The target was a KTSC domain-containing protein from Phyllobacteriaceae, possibly a single domain of it: MKRVLLAFFLSLLAAKAQAISRYDTKDMSCGQVQSAIEREGAVILRYRSPRDPSALRFDRYVRDRQFCRHNERAETTLVPAADRKACPVRECRPAEPGRRLRLPSRP

The starting binder was a nanobody, numbered here sequentially rather than by an antibody scheme: DVQLVESGGGLVQPGGSLRLSCAASESIASFILMAWYRQGPGEQRELVAVIFSDGDIEYADSVKGRFTISRDNAKNMVYLLMSNLRPEDTAVYYCNRWRNSPWGQGTQVTVSS

Modelled complex:
């Protein structure tokens, strides 16, 4: 009774929290990183640069363009994970509007 | 687009202090994080400190215990209080949300005897 009520109450509190999840990739496989992004749409990944382990990074990674601003695109990049140094994920990057005067509309 | 303007840099002696300011063109209350970066001569830009909307703070190892990041949502300001400055802290300092967001001009900090 109390354990079930407590778990239900904690689940309701978690459902009301709308903060973006933060993950440390040090202890996650690349598959686990990609699955978290797929499930949640957008996450913050914490990791240290492979070239300089004293260099800490926090960046936002997304499932697809729906999680970017309208003037951005989702671009593939690499982050370290526990099982590989180069885990493909996506980040929002500014579109480059100045190269083209007009872009065709898509039906 | 959010415009960010850094200020408060200058020339200071080793052991000295400076407070950097970052003014935002729109409300920062909804931002998930704000961060300070720095770029020394011939170096890549590196994260110095980050403050999250929930109040969590993290620092680069090289500045822990000497630097303090803070934010004032009512004024749309982010600050970096730098204490016990060393010559290796010499850099252009930038504030930003994300590494891939547009960068401002930064503010120069020079620590020399």
């Amino acid at each position: 009774m109390k354990r079930v009520l407590l778990a239900f109450f904690l689940s309701l509190l978690a459902a009301k929290a709308q903060a973006i999840s933060r993950y440390d990739t040090k202890d996650m496989s690349c598959g686990q990183v990609q699955s978290a992004i797929e499930r949640e749409g957008a996450v913050i990944l914490r990791y240290r640069s492979p070239r300089d382990p004293s260099a800490l990074r926090f960046d936002r990674y997304v499932r697809d363009r729906q999680f970017c601003r309208h003037n951005e695109r989702a671009e593939t990049t690499l982050v370290p994970a526990a099982d590989r140094k180069a885990c493909p994920v996506r980040e929002c990057r500014p579109a480059e509007p100045g190269r083209r005067l007009r872009l065709p509309s898509r039906p | 687009d959010v415009q960010l303007v850094e200020s408060g840099g200058g020339l200071v002696q080793p052991g000295g202090s400076l407070r950097l300011s970052c003014a935002a063109s729109e409300s920062i209350a909804s931002f998930i994080l704000m961060a300070w970066y720095r770029q020394g001569p011939g170096e890549q830009r590196e994260l110095v400190a980050v403050i999250f909307s929930d109040g969590d703070i993290e620092y680069a190892d090289s500045v822990k215990g000497r630097f303090t990041i803070s934010r004032d949502n009512a004024k749309n300001m982010v600050y970096l209080l730098m204490s016990n400055l060393r010559p290796e802290d010499t850099a252009v300092y930038y504030c930003n949300r994300w590494r891939n967001s547009p960068w401002g001009q930064g503010t120069q900090v020079t620590v020399s005897s």

The site comprised arginine-rich target strands, with hydrophobic I44, L56 and F58 and acidic D59 and E91, together with loop residues including I20 and R69. The binder met it mainly through CDR2 and CDR3, aided by CDR1 and the framework. All structures were predicted, and every binding outcome was computed from them rather than measured. Each trial was compared with the baseline, the best design up to that point, initially the starting nanobody.

The first trial combined M34→V in CDR1 with S53→G in CDR2, and modelling suggested looser binding. Neither original residue had a steady target contact, and the variant could not be placed reliably, so the contacts left the loss unexplained.

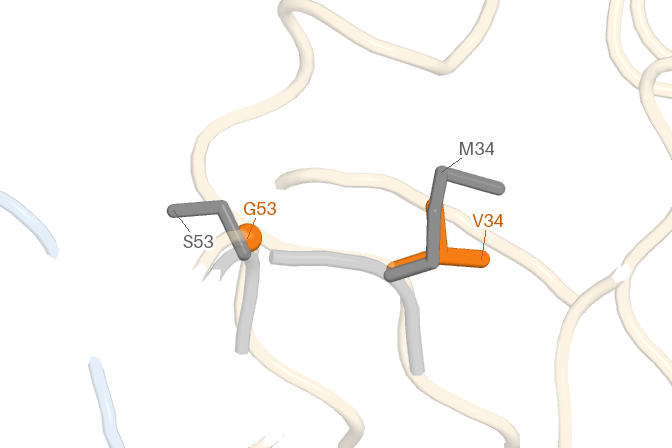
M34→V and S53→G overlaid on the earlier pose, with old side chains gray, new ones orange and no target residue (blue in the close-ups) near enough to draw. Only one of the repeated predictions is pictured each time, with dashes for its possible hydrogen bonds; the description keeps to bonds found in a majority of the models.

With F31→M in CDR1 and S101→G in CDR3 swapped in, the nanobody became a weaker predicted binder. These positions also lacked steady contacts, and no dependable pose emerged to show the cause.

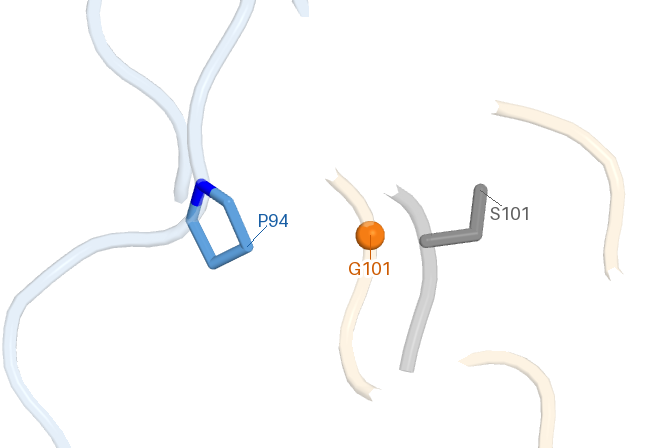
S101→G beside target P94.

The I32→L and V50→M substitutions greatly hurt predicted binding. In CDR1, I32 had rested on target I20, while V50 in CDR2 lay against target F58. Both replacements stayed hydrophobic, suggesting that shape mattered, although the variant's position was too uncertain to confirm this.

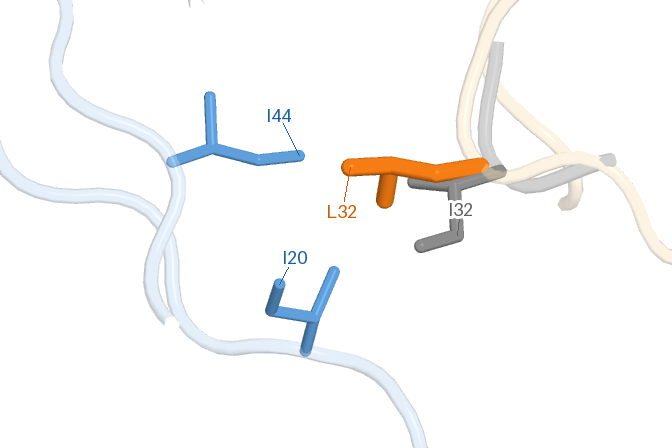
I32→L overlaid on the earlier pose, with target I20 and I44.

For E58→P in CDR2 with R99→Y in CDR3, the computed verdict was strongly detrimental. Binder E58 had formed a salt bridge with target R46 and touched target F58. Binder R99 had paired with target D59 and E91, hydrogen-bonded to D59 through the backbone, and lain against target R57 despite their like charges. No reliable pose remained, plausibly because neither replacement could form those salt bridges.

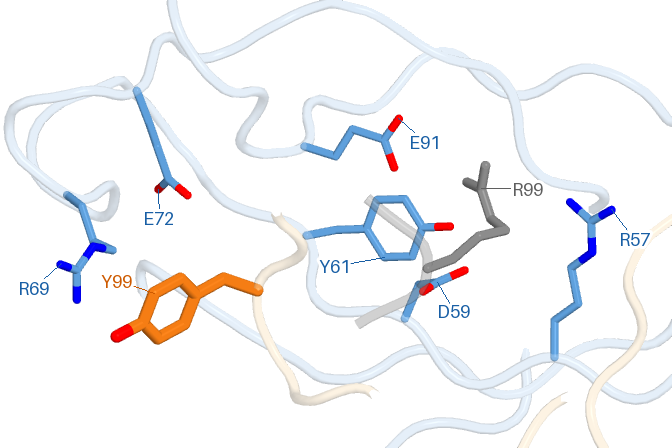
R99→Y overlaid on the earlier pose, near target R57, D59 and E91.

With V50→G and E58→L, the binder was predicted to hold the target less firmly. Both original side chains had covered target F58. Glycine offered no side chain for that ring, and leucine no charge for target R46; either might explain the loss of a well-defined complex.

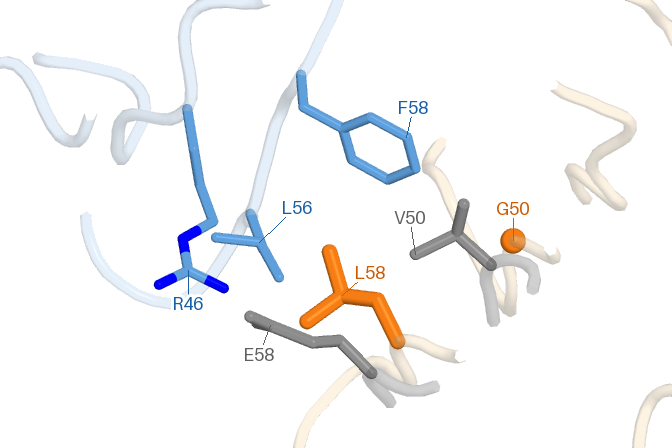
V50→G and E58→L with target R46, L56 and F58.

Modelling indicated that F52→I with R99→Q loosened binding considerably. The ring of F52, in CDR2, had spanned target R22, I44 and F58. Isoleucine lacked its flat face and glutamine lacked arginine's charge, but without a trustworthy pose their effects could not be separated.

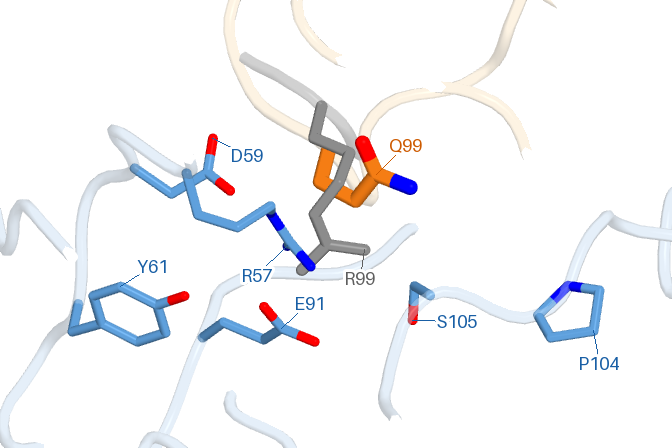
R99→Q near target R57, D59, Y61 and E91.

Introducing D56→Q in CDR2 and R99→K gave a weaker predicted binder, with no settled pose. Binder D56 had packed against target R22 and formed a salt bridge with it, which neutral glutamine could not do. Lysine kept the positive charge at 99, though it may not have reproduced arginine's reach toward target D59 and E91.

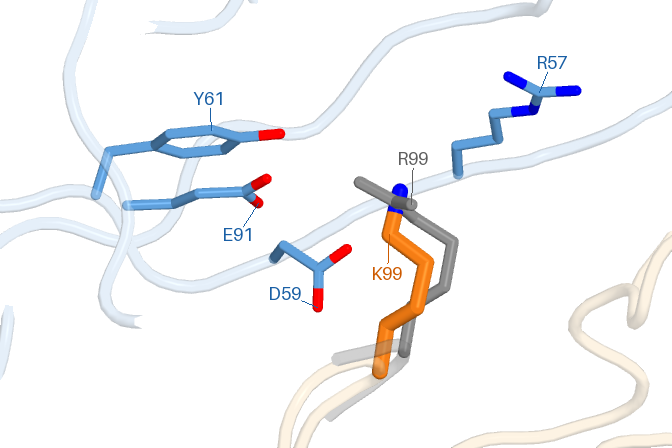
R99→K near target R57, D59, Y61 and E91.

The pairing of D54→A in CDR2 with N100→D in CDR3 badly hurt predicted binding. Binder D54 had also paired with target R22, while N100 had hydrogen-bonded to target E91 and leaned on R93. The variant's placement was uncertain, but losing a salt bridge and putting an acid beside E91 were both plausible costs.

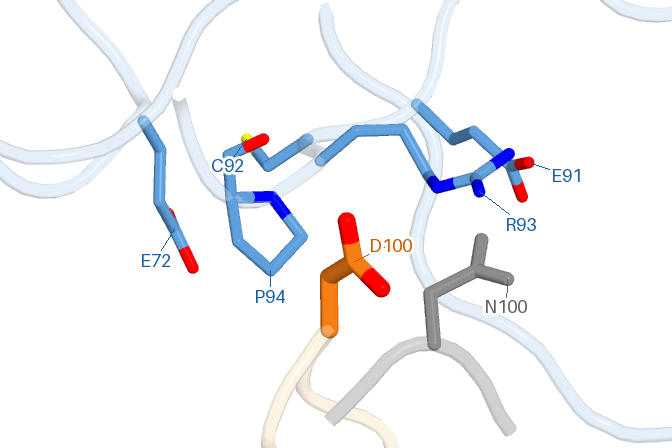
N100→D overlaid on the earlier pose, near target E91 and R93.

In CDR1, I32→A together with M34→V was computed to be strongly beneficial. Where isoleucine had packed against target I20, alanine only grazed I20 and I44, and position 34 still had no steady contact. Framework L47 gained packing on target F58, while binder D56 lost its packing on target R22 and binder R99 its salt bridge to target E91. A smaller residue at 32 may have let the binder settle better, though neither substitution was isolated. Both entered the baseline.

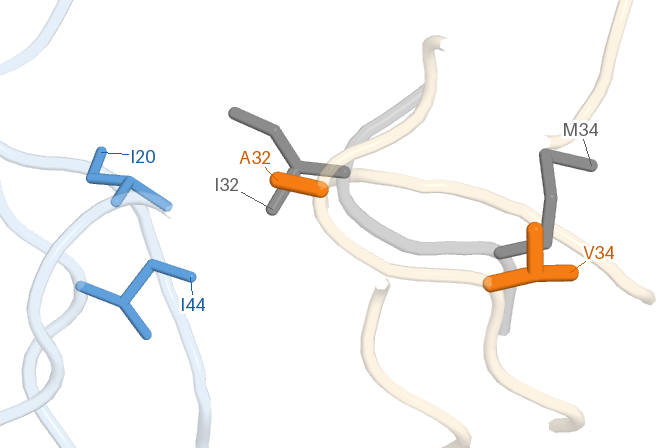
I32→A and M34→V with target I20 and I44.

With F31→M and W98→G, the binder held the target more firmly in the prediction. Position 31 remained without steady contact. In CDR3, W98 had packed against target I44, D59 and R60, whereas glycine merely brushed D59. Binder L33 now reached target I44 and F58, perhaps because the bulky indole was gone, and binder E26 replaced D1 as the partner of target R69. Both substitutions were carried forward.

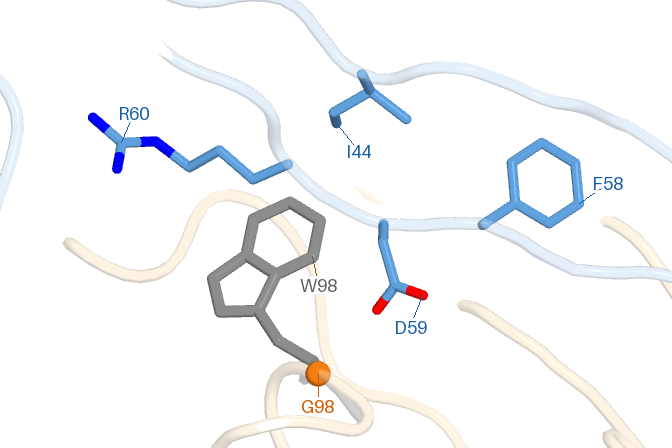
W98→G with target I44, F58, D59 and R60.

The modelled complex suggested that S53→G with I57→T, both in CDR2, left binding essentially unchanged. Only a faint contact between binder S53 and target I20 disappeared, and binder position 57 had no steady contact in either form. The baseline stood.

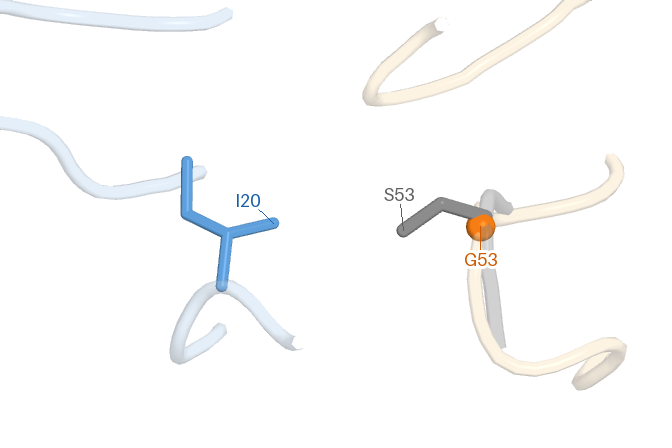
S53→G beside target I20.

Swapping in I57→T with S101→G produced a stronger predicted binder, which became the baseline. Neither position made steady contact before or after, so the interface offered no explanation. S101→G had earlier belonged to a weaker variant, a sign that its effect could not be read apart from the surrounding sequence.

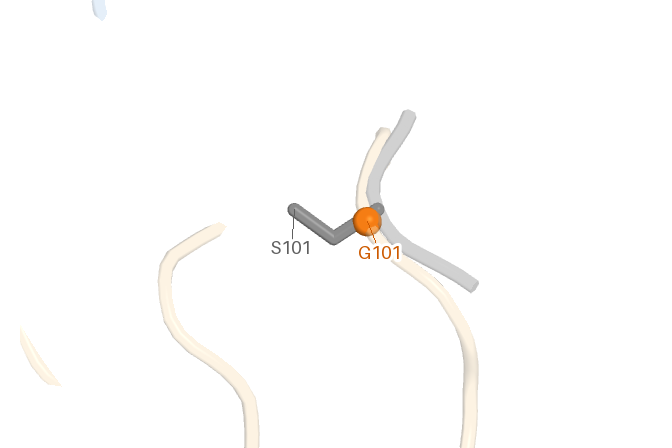
S101→G, with no target residue close enough to draw.

The D56→Y and N100→Y substitutions sharply hurt predicted binding. Binder Y56 packed against target R22 but gave up the salt bridge. Binder Y100 kept asparagine's contacts and added a hydrogen bond to target R93, and binder R99 regained target E91. However, binder A32 lost its packing on target I44, and binder L33 and L47 theirs on target F58. The larger rings may have shifted the binder off this hydrophobic patch.

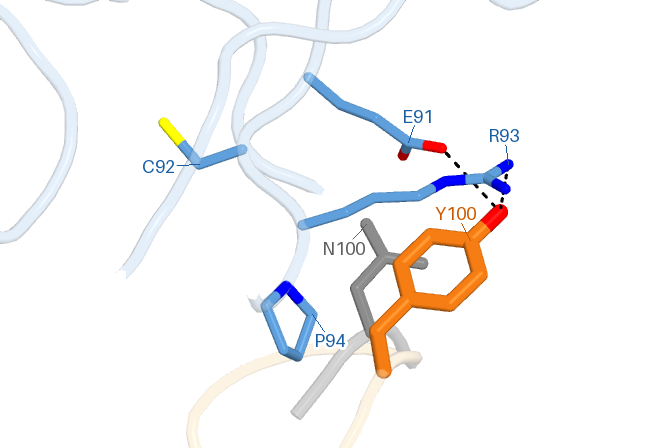
N100→Y with target E91, C92, R93 and P94.

For L33→S with E58→L, the computed verdict was severely detrimental, and no convincing pose was found. Serine was probably too small and polar to replace L33 against target I44 and F58. Leucine at binder position 58 again removed the charge that had paired with target R46.

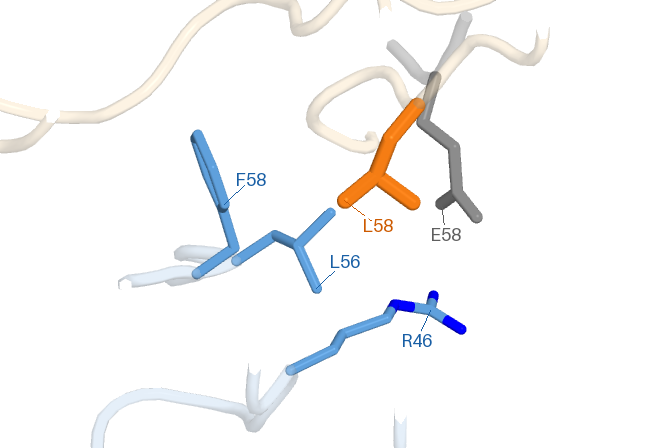
E58→L with target R46, L56 and F58.

With F52→Y and S53→D, the binder was predicted to hold the target far less firmly. Binder F52 had lain against target R22, I44 and F58, and S53 had skimmed target A19 and I20. A hydroxyl or a charge may have been poorly tolerated beside these largely nonpolar partners, although the pose was too uncertain to tell.

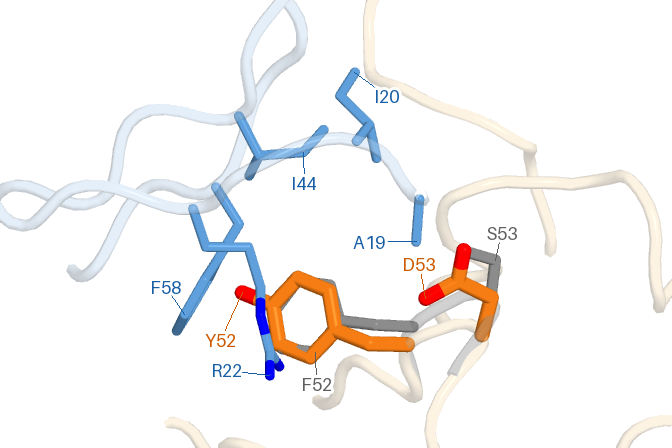
F52→Y and S53→D with target A19, I20, R22, I44 and F58.

Modelling suggested that E26→M in CDR1 with F52→L loosened binding substantially. Methionine abandoned the salt bridge to target R69, and leucine kept target R22 and F58 but no longer reached I44. Binder A32 also lost its packing on I44, and binder R99 a hydrogen bond it had by then formed to target Y47. Both charge pairing and hydrophobic coverage appeared to suffer.

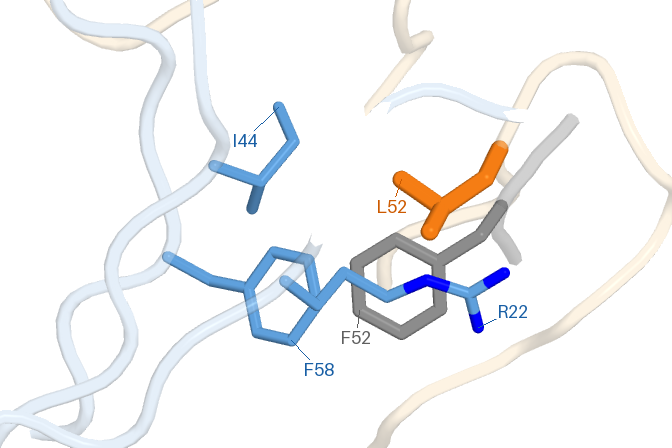
F52→L with target R22, I44 and F58.

Introducing A32→L and D56→Q gave a much weaker predicted binder that could not be positioned reliably. In the baseline, A32 fitted against target I20 and I44, where leucine may have been too bulky, as in its earlier trial. Glutamine again forfeited the salt bridge to target R22.

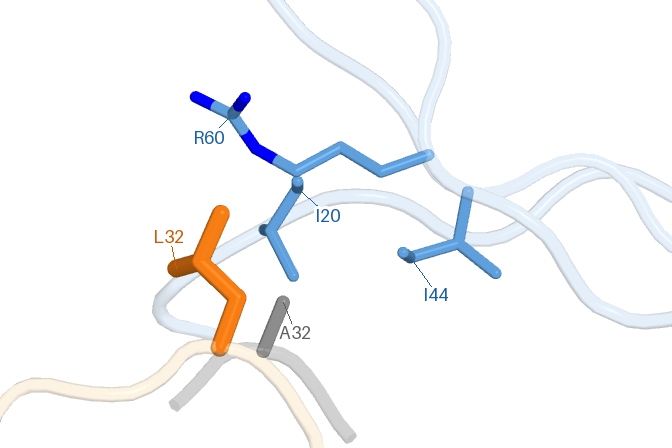
A32→L with target I20, I44 and R60.

The F52→E and D54→A substitutions greatly hurt predicted binding. Binder E52 formed a salt bridge with target R22 and still touched I44 and F58, while binder A54 lost R22 and only brushed target A19. Binder L33 gained target D59 and binder R99 regained target E91, but the A32 contact with target I44 and the R99 bond to target Y47 were lost. Moving the acid to position 52 apparently did not compensate for the missing ring and aspartate.

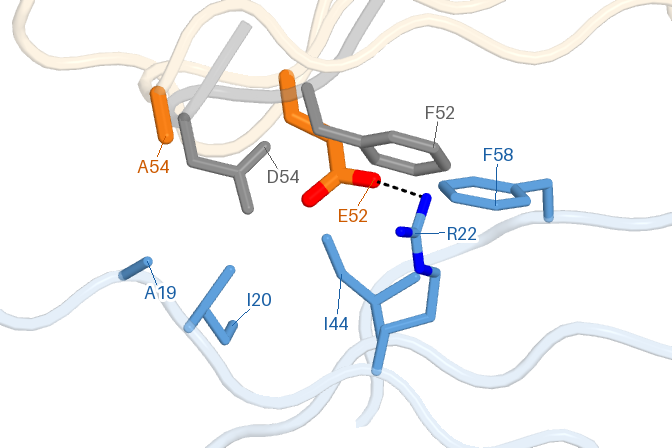
F52→E and D54→A with target A19, I20, R22, I44 and F58.

The best design carried F31→M, I32→A, M34→V, I57→T, W98→G and S101→G. It had a confidently modelled interface and was predicted to bind far better than the starting nanobody.

Its sequence was: DVQLVESGGGLVQPGGSLRLSCAASESIASMALVAWYRQGPGEQRELVAVIFSDGDTEYADSVKGRFTISRDNAKNMVYLLMSNLRPEDTAVYYCNRGRNGPWGQGTQVTVSS

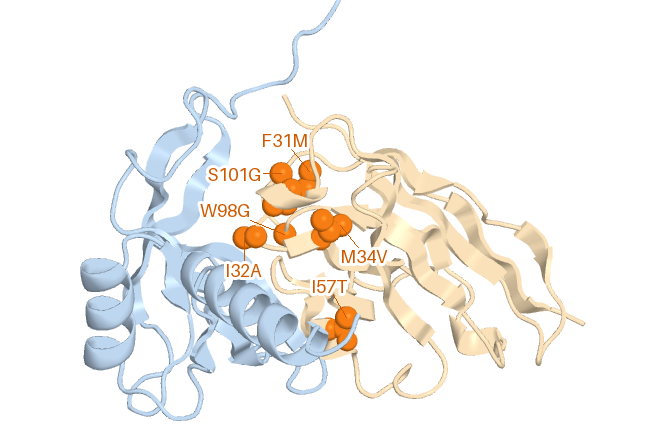
The final complex, with the target pale blue, the binder pale orange and side chains differing from the start as orange spheres.

Because substitutions came in pairs, the preferences at individual positions remained inferences. The predictions favored close hydrophobic coverage of target I20, I44 and F58 by binder A32, L33, L47, V50 and F52, with small residues at 32 and 98. Every variant that replaced F52 fared far worse, even with tyrosine. Around this patch, they favored binder acids facing target arginines: D54 and D56 at R22, E58 at R46, E26 at R69 and framework D61 at R48. In CDR3, they favored R99 against target D59 and neutral N100 beside target E91. The predictions argued against removing these charges, placing leucine at 32, making position 33 small and polar, or putting an acid or a bulky ring at 100.